Tuning a helical minibinder against a bacterial methylated-DNA--protein-cysteine methyltransferase

Target sequence: MFVVDSLIGPLGVSVVEDTVVGVRFGVRPGPAGTHPAAQELAAYFAGELTEFAVPVEMPGGSEFERAVWAEIAKIPYGEMITYGAIATALGDPGAARAVGTACNHNPVPVIVPCHRVVGAGGKMVGFGGGLDRKRKLLELEARVALTRSWG

Starting binder: SVEELERKYKRHQAGMRTLLNFIEWLAANGSGAASRRRLRKLRRMYRRARRKQRRFRRRLRRAMRQ

Co-folded model of the target and the binder:
């Protein structure tokens, strides 16, 4: 595991060979890695990268959880979708609560962008890194999307 | 080129949509004076971006009128 410093605190990144298998929030400071994910995460937090190219593998999870994580992976930079929209896309429109639980079990947050999943019209407390980290990620993406224009 | 201006205009429009979505999310999920203050700042930012969008649109129209 190596550590990436960020505006949401130190992130622990776990890799198996070349593949990212985990990201953890709030780890102790530690050595920077030389893996491409370290460079991509640094670029993401600098506002210079909007799409991760590093390979990701999501260890574990039920069939339902894996389907949710696959839908999350499709959410473009700076966009947000609701738990209900994911439930509907999976053919189970009543499953919004279960989608939220699956989002919290995402083993590779930030790179697999569960912070981009939100509740419609209400508070959603359910980002594995806490609401403050979720807010900071969403604000970063909104600011970057806007500042990439010229004017 | 027209293609480059069009791409920049679309990027600005997407950035505005992203900011508005975040404003709406924060309004639904934030509370207290700090959240209200942040919302006021973000709404001002959105208004500035909207004025820039009007300028982008004019430049794009001129470039497309060959």
């Amino acid at each position: 595991m190596f550590v990436v410093d960020s505006l949401i605190g130190p992130l622990g990144v776990s890799v198996v060979e070349d593949t990212v298998v985990g990201v953890r929030f709030g780890v102790r400071p530690g050595p920077a890695g030389t893996h491409p994910a370290a460079q991509e995460l640094a670029a993401y937090f600098a506002g210079e990268l909007t799409e991760f190219a590093v390979p990701v593998e999501m260890p574990g999870g039920s069939e339902f959880e894996r389907a949710v994580w696959a839908e999350i992976a499709k959410i473009p930079y700076g966009e947000m979708i609701t738990y209900g929209a994911i439930a509907t896309a999976l053919g189970d429109p009543g499953a919004a609560r279960a989608v939220g639980t699956a989002c919290n079990h995402n083993p590779v947050p930030v790179i697999v962008p569960c912070h981009r999943v939100v509740g419609a019209g209400g508070k959603m407390v359910g980002f594995g890194g806490g609401l403050d980290r979720k807010r900071k990620l969403l604000e970063l993406e909104a600011r970057v999307a806007l500042t990439r224009s010229w004017g | 080129s027209v293609e480059e201006l069009e791409r920049k205009y679309k990027r600005h429009q997407a950035g505005m949509r992203t900011l508005l979505n975040f404003i709406e999310w924060l309004a639904a999920n934030g509370s207290g004076a700090a959240s209200r203050r942040r919302l006021r700042k973000l709404r001002r930012m959105y208004r500035r971006a909207r004025r820039k969008q009007r300028r982008f649109r004019r430049r794009l129209r001129r470039a497309m009128r060959q």

The site on this DNA repair protein comprised a helical stretch from Leu131 to Trp150 and nearby loop residues, including Gly78, Met80, Val118 and Gly121 to Lys123. The 66-residue binder laid two helices against it, the first supplying His12, Thr18, Phe22, Trp25 and Asn29, and the second Arg38, Met45, Ala49 and Phe56. Any residue numbered above 66 below belongs to the target. All structures and outcomes here were computed, and no affinity was measured.

The first step changed the binder's arginine 11 to phenylalanine. The arginine, on the first helix, had only grazed the target's Ala145, Arg148 and Ser149. The substitution was predicted to impair binding and was dropped. The variant could not be placed on the target with confidence, so its contacts offered no explanation.

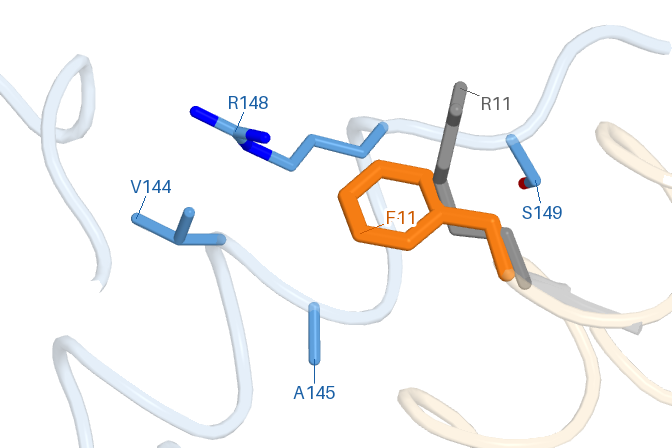
Arginine 11 to phenylalanine, overlaid on the earlier pose near Ala145, Arg148 and Ser149, with the old side chain gray, the new one orange and target residues blue. The close-ups each come from a single predicted structure, whose polar contacts are dashed; the text goes by what most predictions agree on, which may be fewer bonds.

Next came threonine 18 to alanine. The threonine had hydrogen bonded to the backbone of the target's Gly78 and rested against Gly78, Ala142 and Ala145. The calculation favored the change, making this the best design so far. Ala18 touched only Gly78. A smaller side chain may have let the helix settle more comfortably, outweighing the lost hydrogen bond.

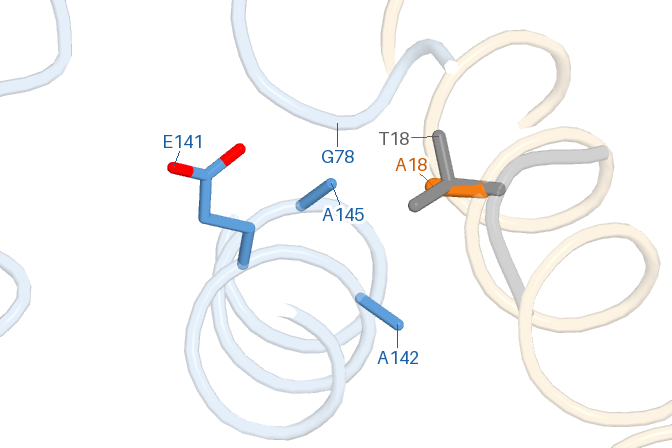
Threonine 18 to alanine, beside the target's Gly78, Ala142 and Ala145.

On that background, histidine 12 to arginine replaced a residue that touched the target's Ser149 and hydrogen bonded to it. This was predicted to boost binding greatly, and it was kept. Arg12 lay against Trp150 instead, and the binder's Ala49 also switched from Leu146 to Trp150. A positive guanidinium group can interact well with the electron-rich face of a tryptophan ring, which plausibly explained the gain.

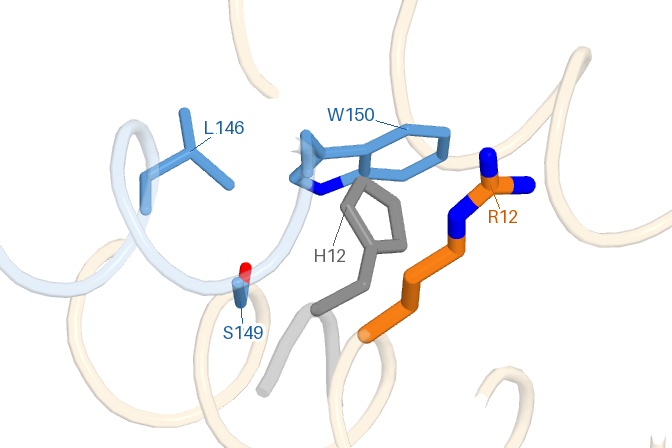
Histidine 12 to arginine, with the target's Leu146, Ser149 and Trp150.

The following step combined phenylalanine 22 to histidine with leucine 26 to methionine. Phe22 had sat among the target's Met80, Arg135, Leu138, Glu139 and Ala142, while Leu26 touched Arg135. The pair was far inferior by the score and was discarded. No reliable pose emerged. Putting a polar ring into such an enclosed spot was the likelier cause, although the two substitutions were not separated.

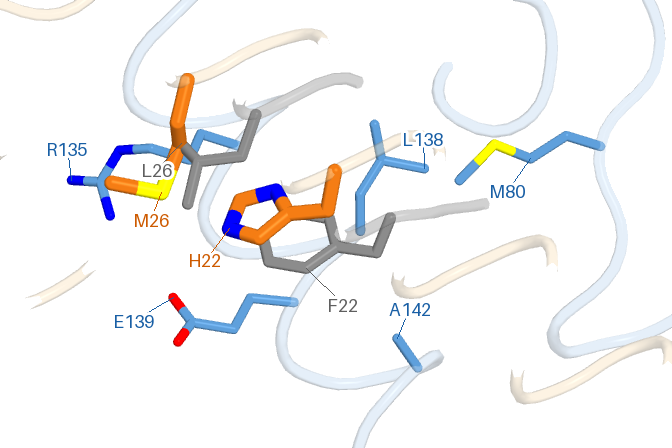
Phenylalanine 22 to histidine and leucine 26 to methionine, near the target's Met80, Arg135, Leu138, Glu139 and Ala142.

Tryptophan 25 to methionine was then tried. The tryptophan had spanned the target's Met80, Val118, Gly122, Met124, Leu131, Lys134, Arg135 and Leu138, with a hydrogen bond to the Gly122 backbone. Predicted binding was essentially unchanged, and tryptophan stayed. Met25 reached only Met80, Gly122, Met124 and Leu138, and the binder's Phe22 lost touch with Met80. A flexible hydrophobic side chain apparently filled enough of this pocket.

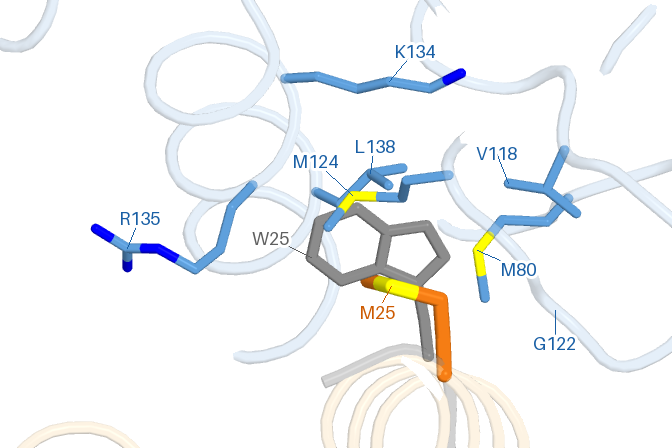
Tryptophan 25 to methionine, among the target's Met80, Val118, Gly122, Met124 and Leu138.

Arginine 12 to glutamate reversed the charge of the side chain resting on the target's Trp150. The variant was predicted to bind much worse, so Arg12 remained. Glu12 still touched Trp150 and also reached Ser149, so contact alone was not enough. A carboxylate is a poor partner for an aromatic face, and since Trp150 ended the modelled chain, the terminal negative charge may also have repelled it.

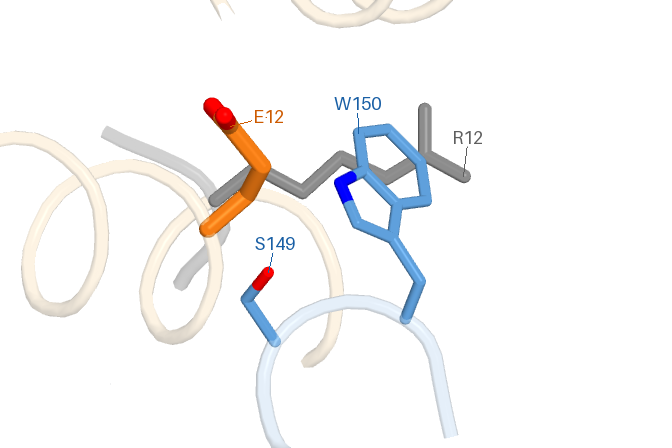
Arginine 12 to glutamate, next to the target's Ser149 and Trp150.

Phenylalanine 22 to tyrosine added a hydroxyl to the ring lodged among the target's Met80, Arg135, Leu138, Glu139 and Ala142. It was disfavored by the calculation and not kept. Tyr22 had the same neighbors and gained no hydrogen bond to the target. The likely cost was crowding, or burying a polar group without a partner.

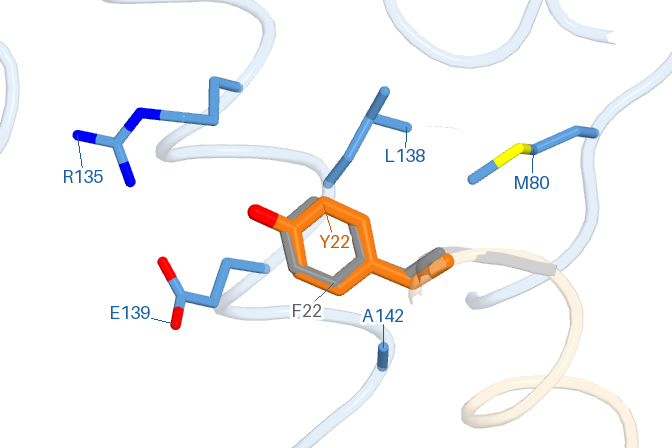
Phenylalanine 22 to tyrosine, surrounded by the target's Met80, Arg135, Leu138, Glu139 and Ala142.

On the second helix, leucine 42 to asparagine altered a residue with no consistent target contact. The result was superior by the score and became the best design so far. Asn42 only brushed Glu139, and the binder's Arg38 lost its salt bridge to that residue, so the contacts did not account for the gain. A small polar group may simply have suited the charged surroundings of Glu139 and Arg143 better than leucine did.

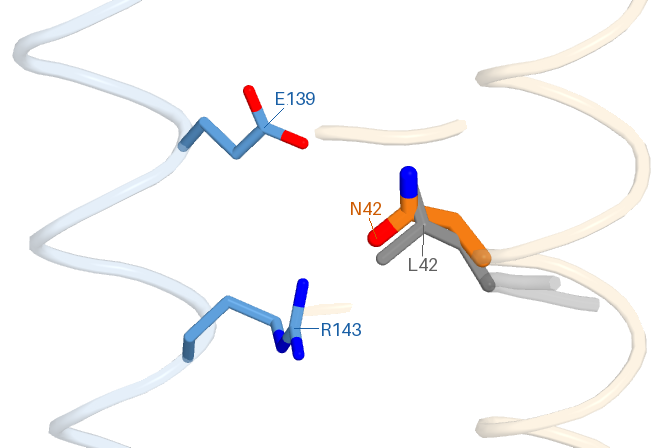
Leucine 42 to asparagine, near the target's Glu139 and Arg143.

Leucine 19 to phenylalanine was then paired with arginine 38 to glycine. Leu19 had lightly touched the target's Ala142 and Leu146, and Arg38 had leaned on Arg135 despite their like charges. Together they were predicted to diminish binding, and neither was retained. Phe19 packed against Ala142, Arg143 and Leu146, while Gly38 made no steady contact. The binder's Asn42 gained hydrogen bonds to Glu139 and Arg143, and Arg12 gained one to the Trp150 backbone, but Asn21 left Met80 and Phe22 left Arg135. Glycine may have weakened the helix, or the new ring may have displaced its neighbors.

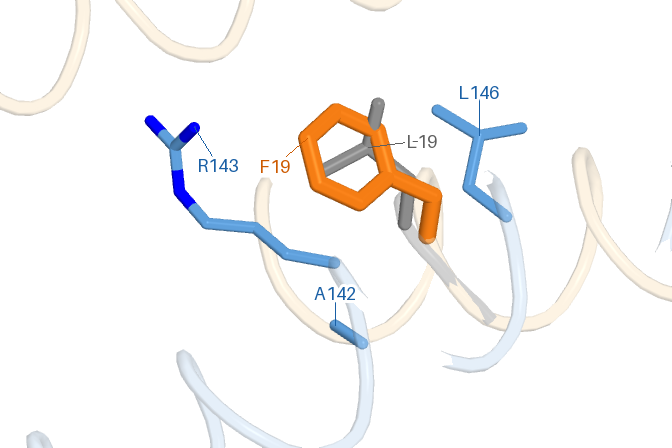
Leucine 19 to phenylalanine, facing the target's Ala142, Arg143 and Leu146.

Asparagine 42 to lysine put a positive charge where the side chain had just reached the target's Glu139. The calculation disfavored it, leaving asparagine in place. Lys42 did form a salt bridge with Glu139, but the binder's Arg11 lost a hydrogen bond it had been making to the Ser149 backbone. With the target's Arg135 and Arg143 nearby, extra positive charge may have cost more than the salt bridge returned.

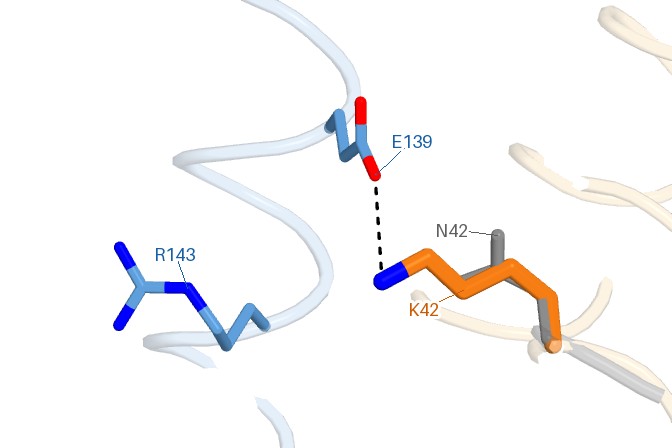
Asparagine 42 to lysine, with the target's Glu139 and Arg143.

Glutamate 3 to alanine changed a residue near the start of the first helix that had no lasting contact with the target. The calculation was indifferent, and the substitution was not adopted. Ala3 likewise stayed clear of the interface.

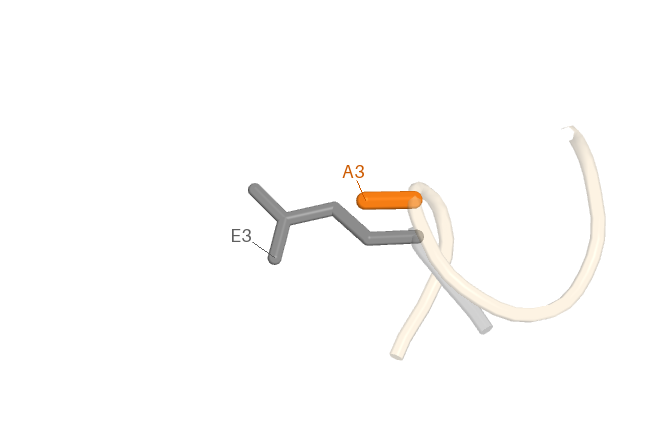
Glutamate 3 to alanine, with no target residue close enough to draw.

Another step joined leucine 26 to tyrosine with alanine 49 to phenylalanine. Leu26 had touched the target's Arg135, and Ala49 its Trp150. The combination was predicted to improve binding, and both were carried forward. Tyr26 stayed on Arg135, while Phe49 covered both Leu146 and Trp150. The binder's Met16 and Leu19 now also packed against Leu146, and Arg38 regained its salt bridge to Glu139. A fuller hydrophobic cluster around Leu146 was a plausible reason, though this step could not divide the credit.

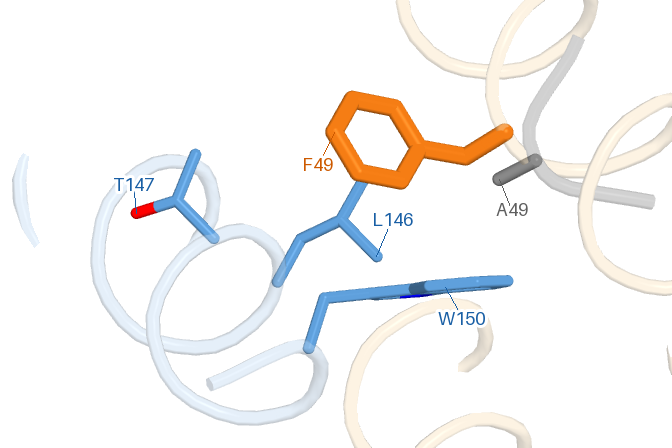
Alanine 49 to phenylalanine, beside the target's Leu146, Thr147 and Trp150.

Arginine 11 to tyrosine and asparagine 42 to tyrosine followed together. In the best design so far, Arg11 touched the target's Ser149 and hydrogen bonded to its backbone, and Asn42 hydrogen bonded to both Glu139 and Arg143. The variant was inferior by the score and was set aside. Tyr11 lay on Arg148 and Ser149 without the hydrogen bond, although Arg12 picked one up. Tyr42 bonded to Glu139 alone, Arg38 lost its salt bridge, and Met45 came off Arg143. Either ring could have been responsible, but an amide, able to donate and accept hydrogen bonds, seemed better suited to linking an acid and a base.

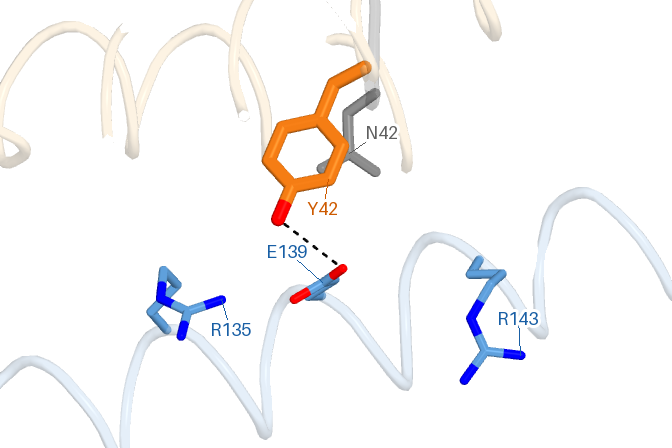
Asparagine 42 to tyrosine, near the target's Arg135, Glu139 and Arg143.

Next, arginine 12 to phenylalanine was combined with phenylalanine 49 to valine. Both old residues had packed against the target's Trp150, and Phe49 also against Leu146. Binding was predicted to be sharply diminished, and both were rejected. Phe12 still met Trp150, but Val49 reached only Leu146. The binder also lost the hydrogen bonds from Arg11 to Ser149 and from Asn29 to Gly122, and the contact of Phe22 with Ala142. Removing both a cation and a ring's worth of cover from Trp150 may have loosened the whole pose.

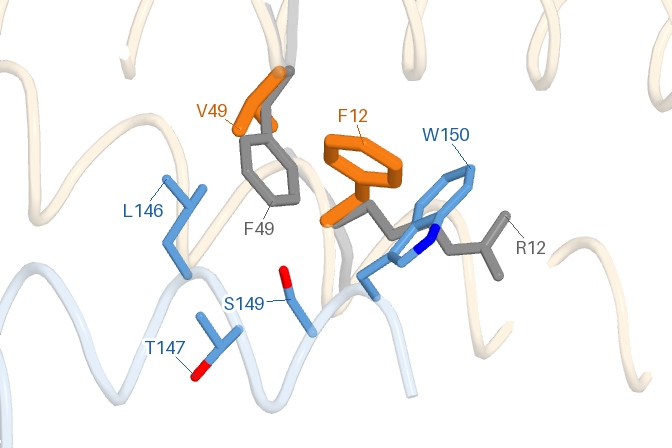
Phenylalanine 49 to valine and arginine 12 to phenylalanine, around the target's Leu146, Ser149 and Trp150.

Alanine 28 to aspartate was tested alongside asparagine 42 to lysine. Ala28 had skimmed the target's Gly121 and Gly122, while Asn42 linked Glu139 and Arg143. This design was predicted to bind worse and went no further. Asp28 hardly reached Gly121. Lys42 again formed a salt bridge with Glu139, while Arg38 lost its own, and Met16 and Leu19 left Leu146, with Met16 moving to Trp150. The result agreed with the earlier lysine variant and left the aspartate's effect unresolved.

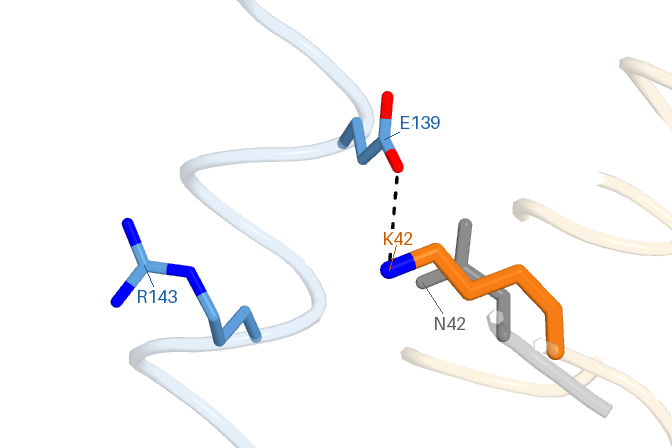
Asparagine 42 to lysine, shown with the target's Glu139 and Arg143.

Lysine 52 to aspartate reversed another charge lying against the target's Trp150, this time from the second helix. The score hardly moved, and lysine was retained. Asp52 hydrogen bonded to Trp150, Met16 gained contact with that residue, and Phe22 replaced Asn21 against Met80. The new interactions may have offset the lost lysine packing, so an acid was tolerable on this side of the tryptophan.

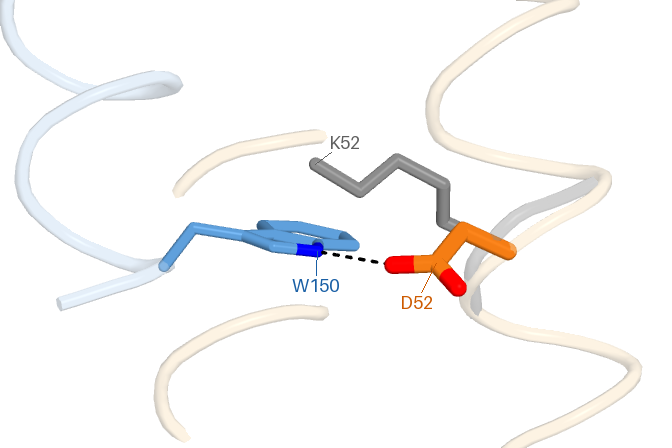
Lysine 52 to aspartate, next to the target's Trp150.

Methionine 16 to leucine came with tyrosine 26 to leucine. Met16 had rested on the target's Leu146, and Tyr26 on Arg135. Predicted binding stayed about level, so the best design so far stood. Each leucine kept its predecessor's partner, while Arg12 gained a hydrogen bond to the Ser149 backbone and Gln53 lost touch with Trp150. Because restoring Leu26 carried no evident cost here, Phe49 probably supplied most of their earlier joint gain, though the change at position 16 blurred the comparison.

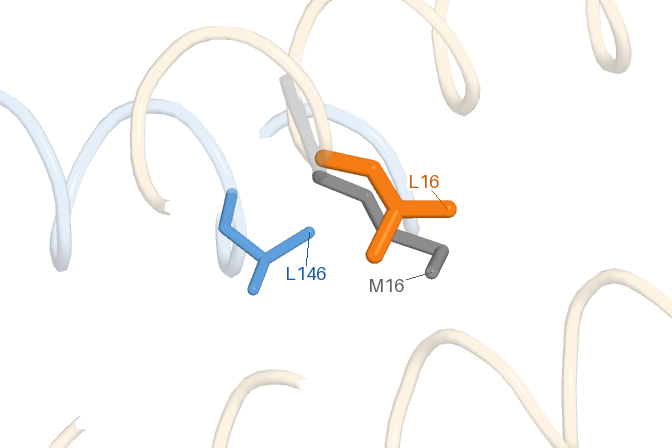
Methionine 16 to leucine, against the target's Leu146.

Phenylalanine 22 to asparagine swapped out the ring packed against the target's Arg135, Leu138, Glu139 and Ala142. It was strongly disfavored by the calculation and was not kept. The model gave no dependable pose. Since histidine, in a pair, and tyrosine alone had also fared worse, this pocket appeared to need a fully nonpolar side chain.

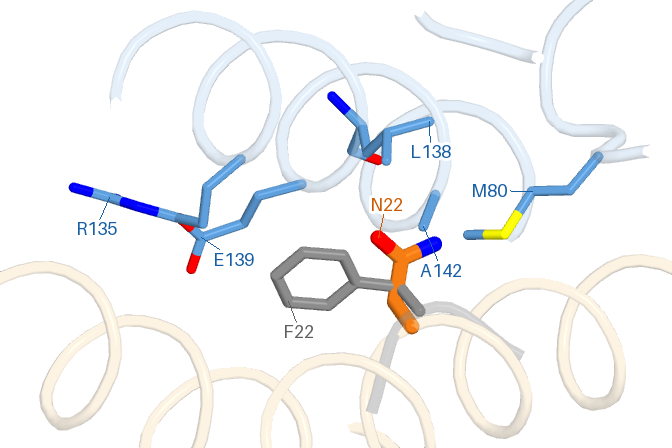
Phenylalanine 22 to asparagine, overlaid on the earlier pose among the target's Met80, Arg135, Leu138, Glu139 and Ala142.

The best design overall carried threonine 18 to alanine, histidine 12 to arginine, leucine 42 to asparagine, leucine 26 to tyrosine and alanine 49 to phenylalanine. It was predicted to bind far better than the starting binder, with a confidently modelled interface.

Final binder: SVEELERKYKRRQAGMRALLNFIEWYAANGSGAASRRRLRKNRRMYRRFRRKQRRFRRRLRRAMRQ

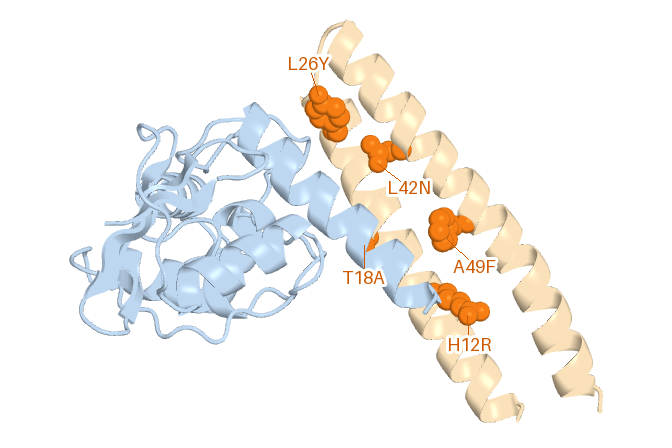
The whole final complex, with the target pale blue, the binder pale orange and side chains that differ from the start as orange spheres.

For this target, the predictions favored two anchoring regions. One was the binder's Phe22 against the target's Leu138 and its neighbors, with tryptophan or methionine at position 25 in the adjoining pocket. The other surrounded the target's Leu146 and Trp150, where the calculation preferred arginine at 12 and probably a large aromatic at 49, supported by hydrophobic residues at 16, 19 and 45. Elsewhere it favored a small alanine at 18, a neutral asparagine at 42 between Glu139 and Arg143, and arginine at 11 near Ser149. Positions 3, 16, 26 and 52 tolerated the alternatives in the steps that came out level.

The predictions argued against polar groups at 22, an acid at 12, lysine at 42 and aromatic rings at 11. They also warned against judging a substitution by its contacts alone, since a new salt bridge at 42 accompanied worse predicted binding, and a lost hydrogen bond at 18 accompanied better.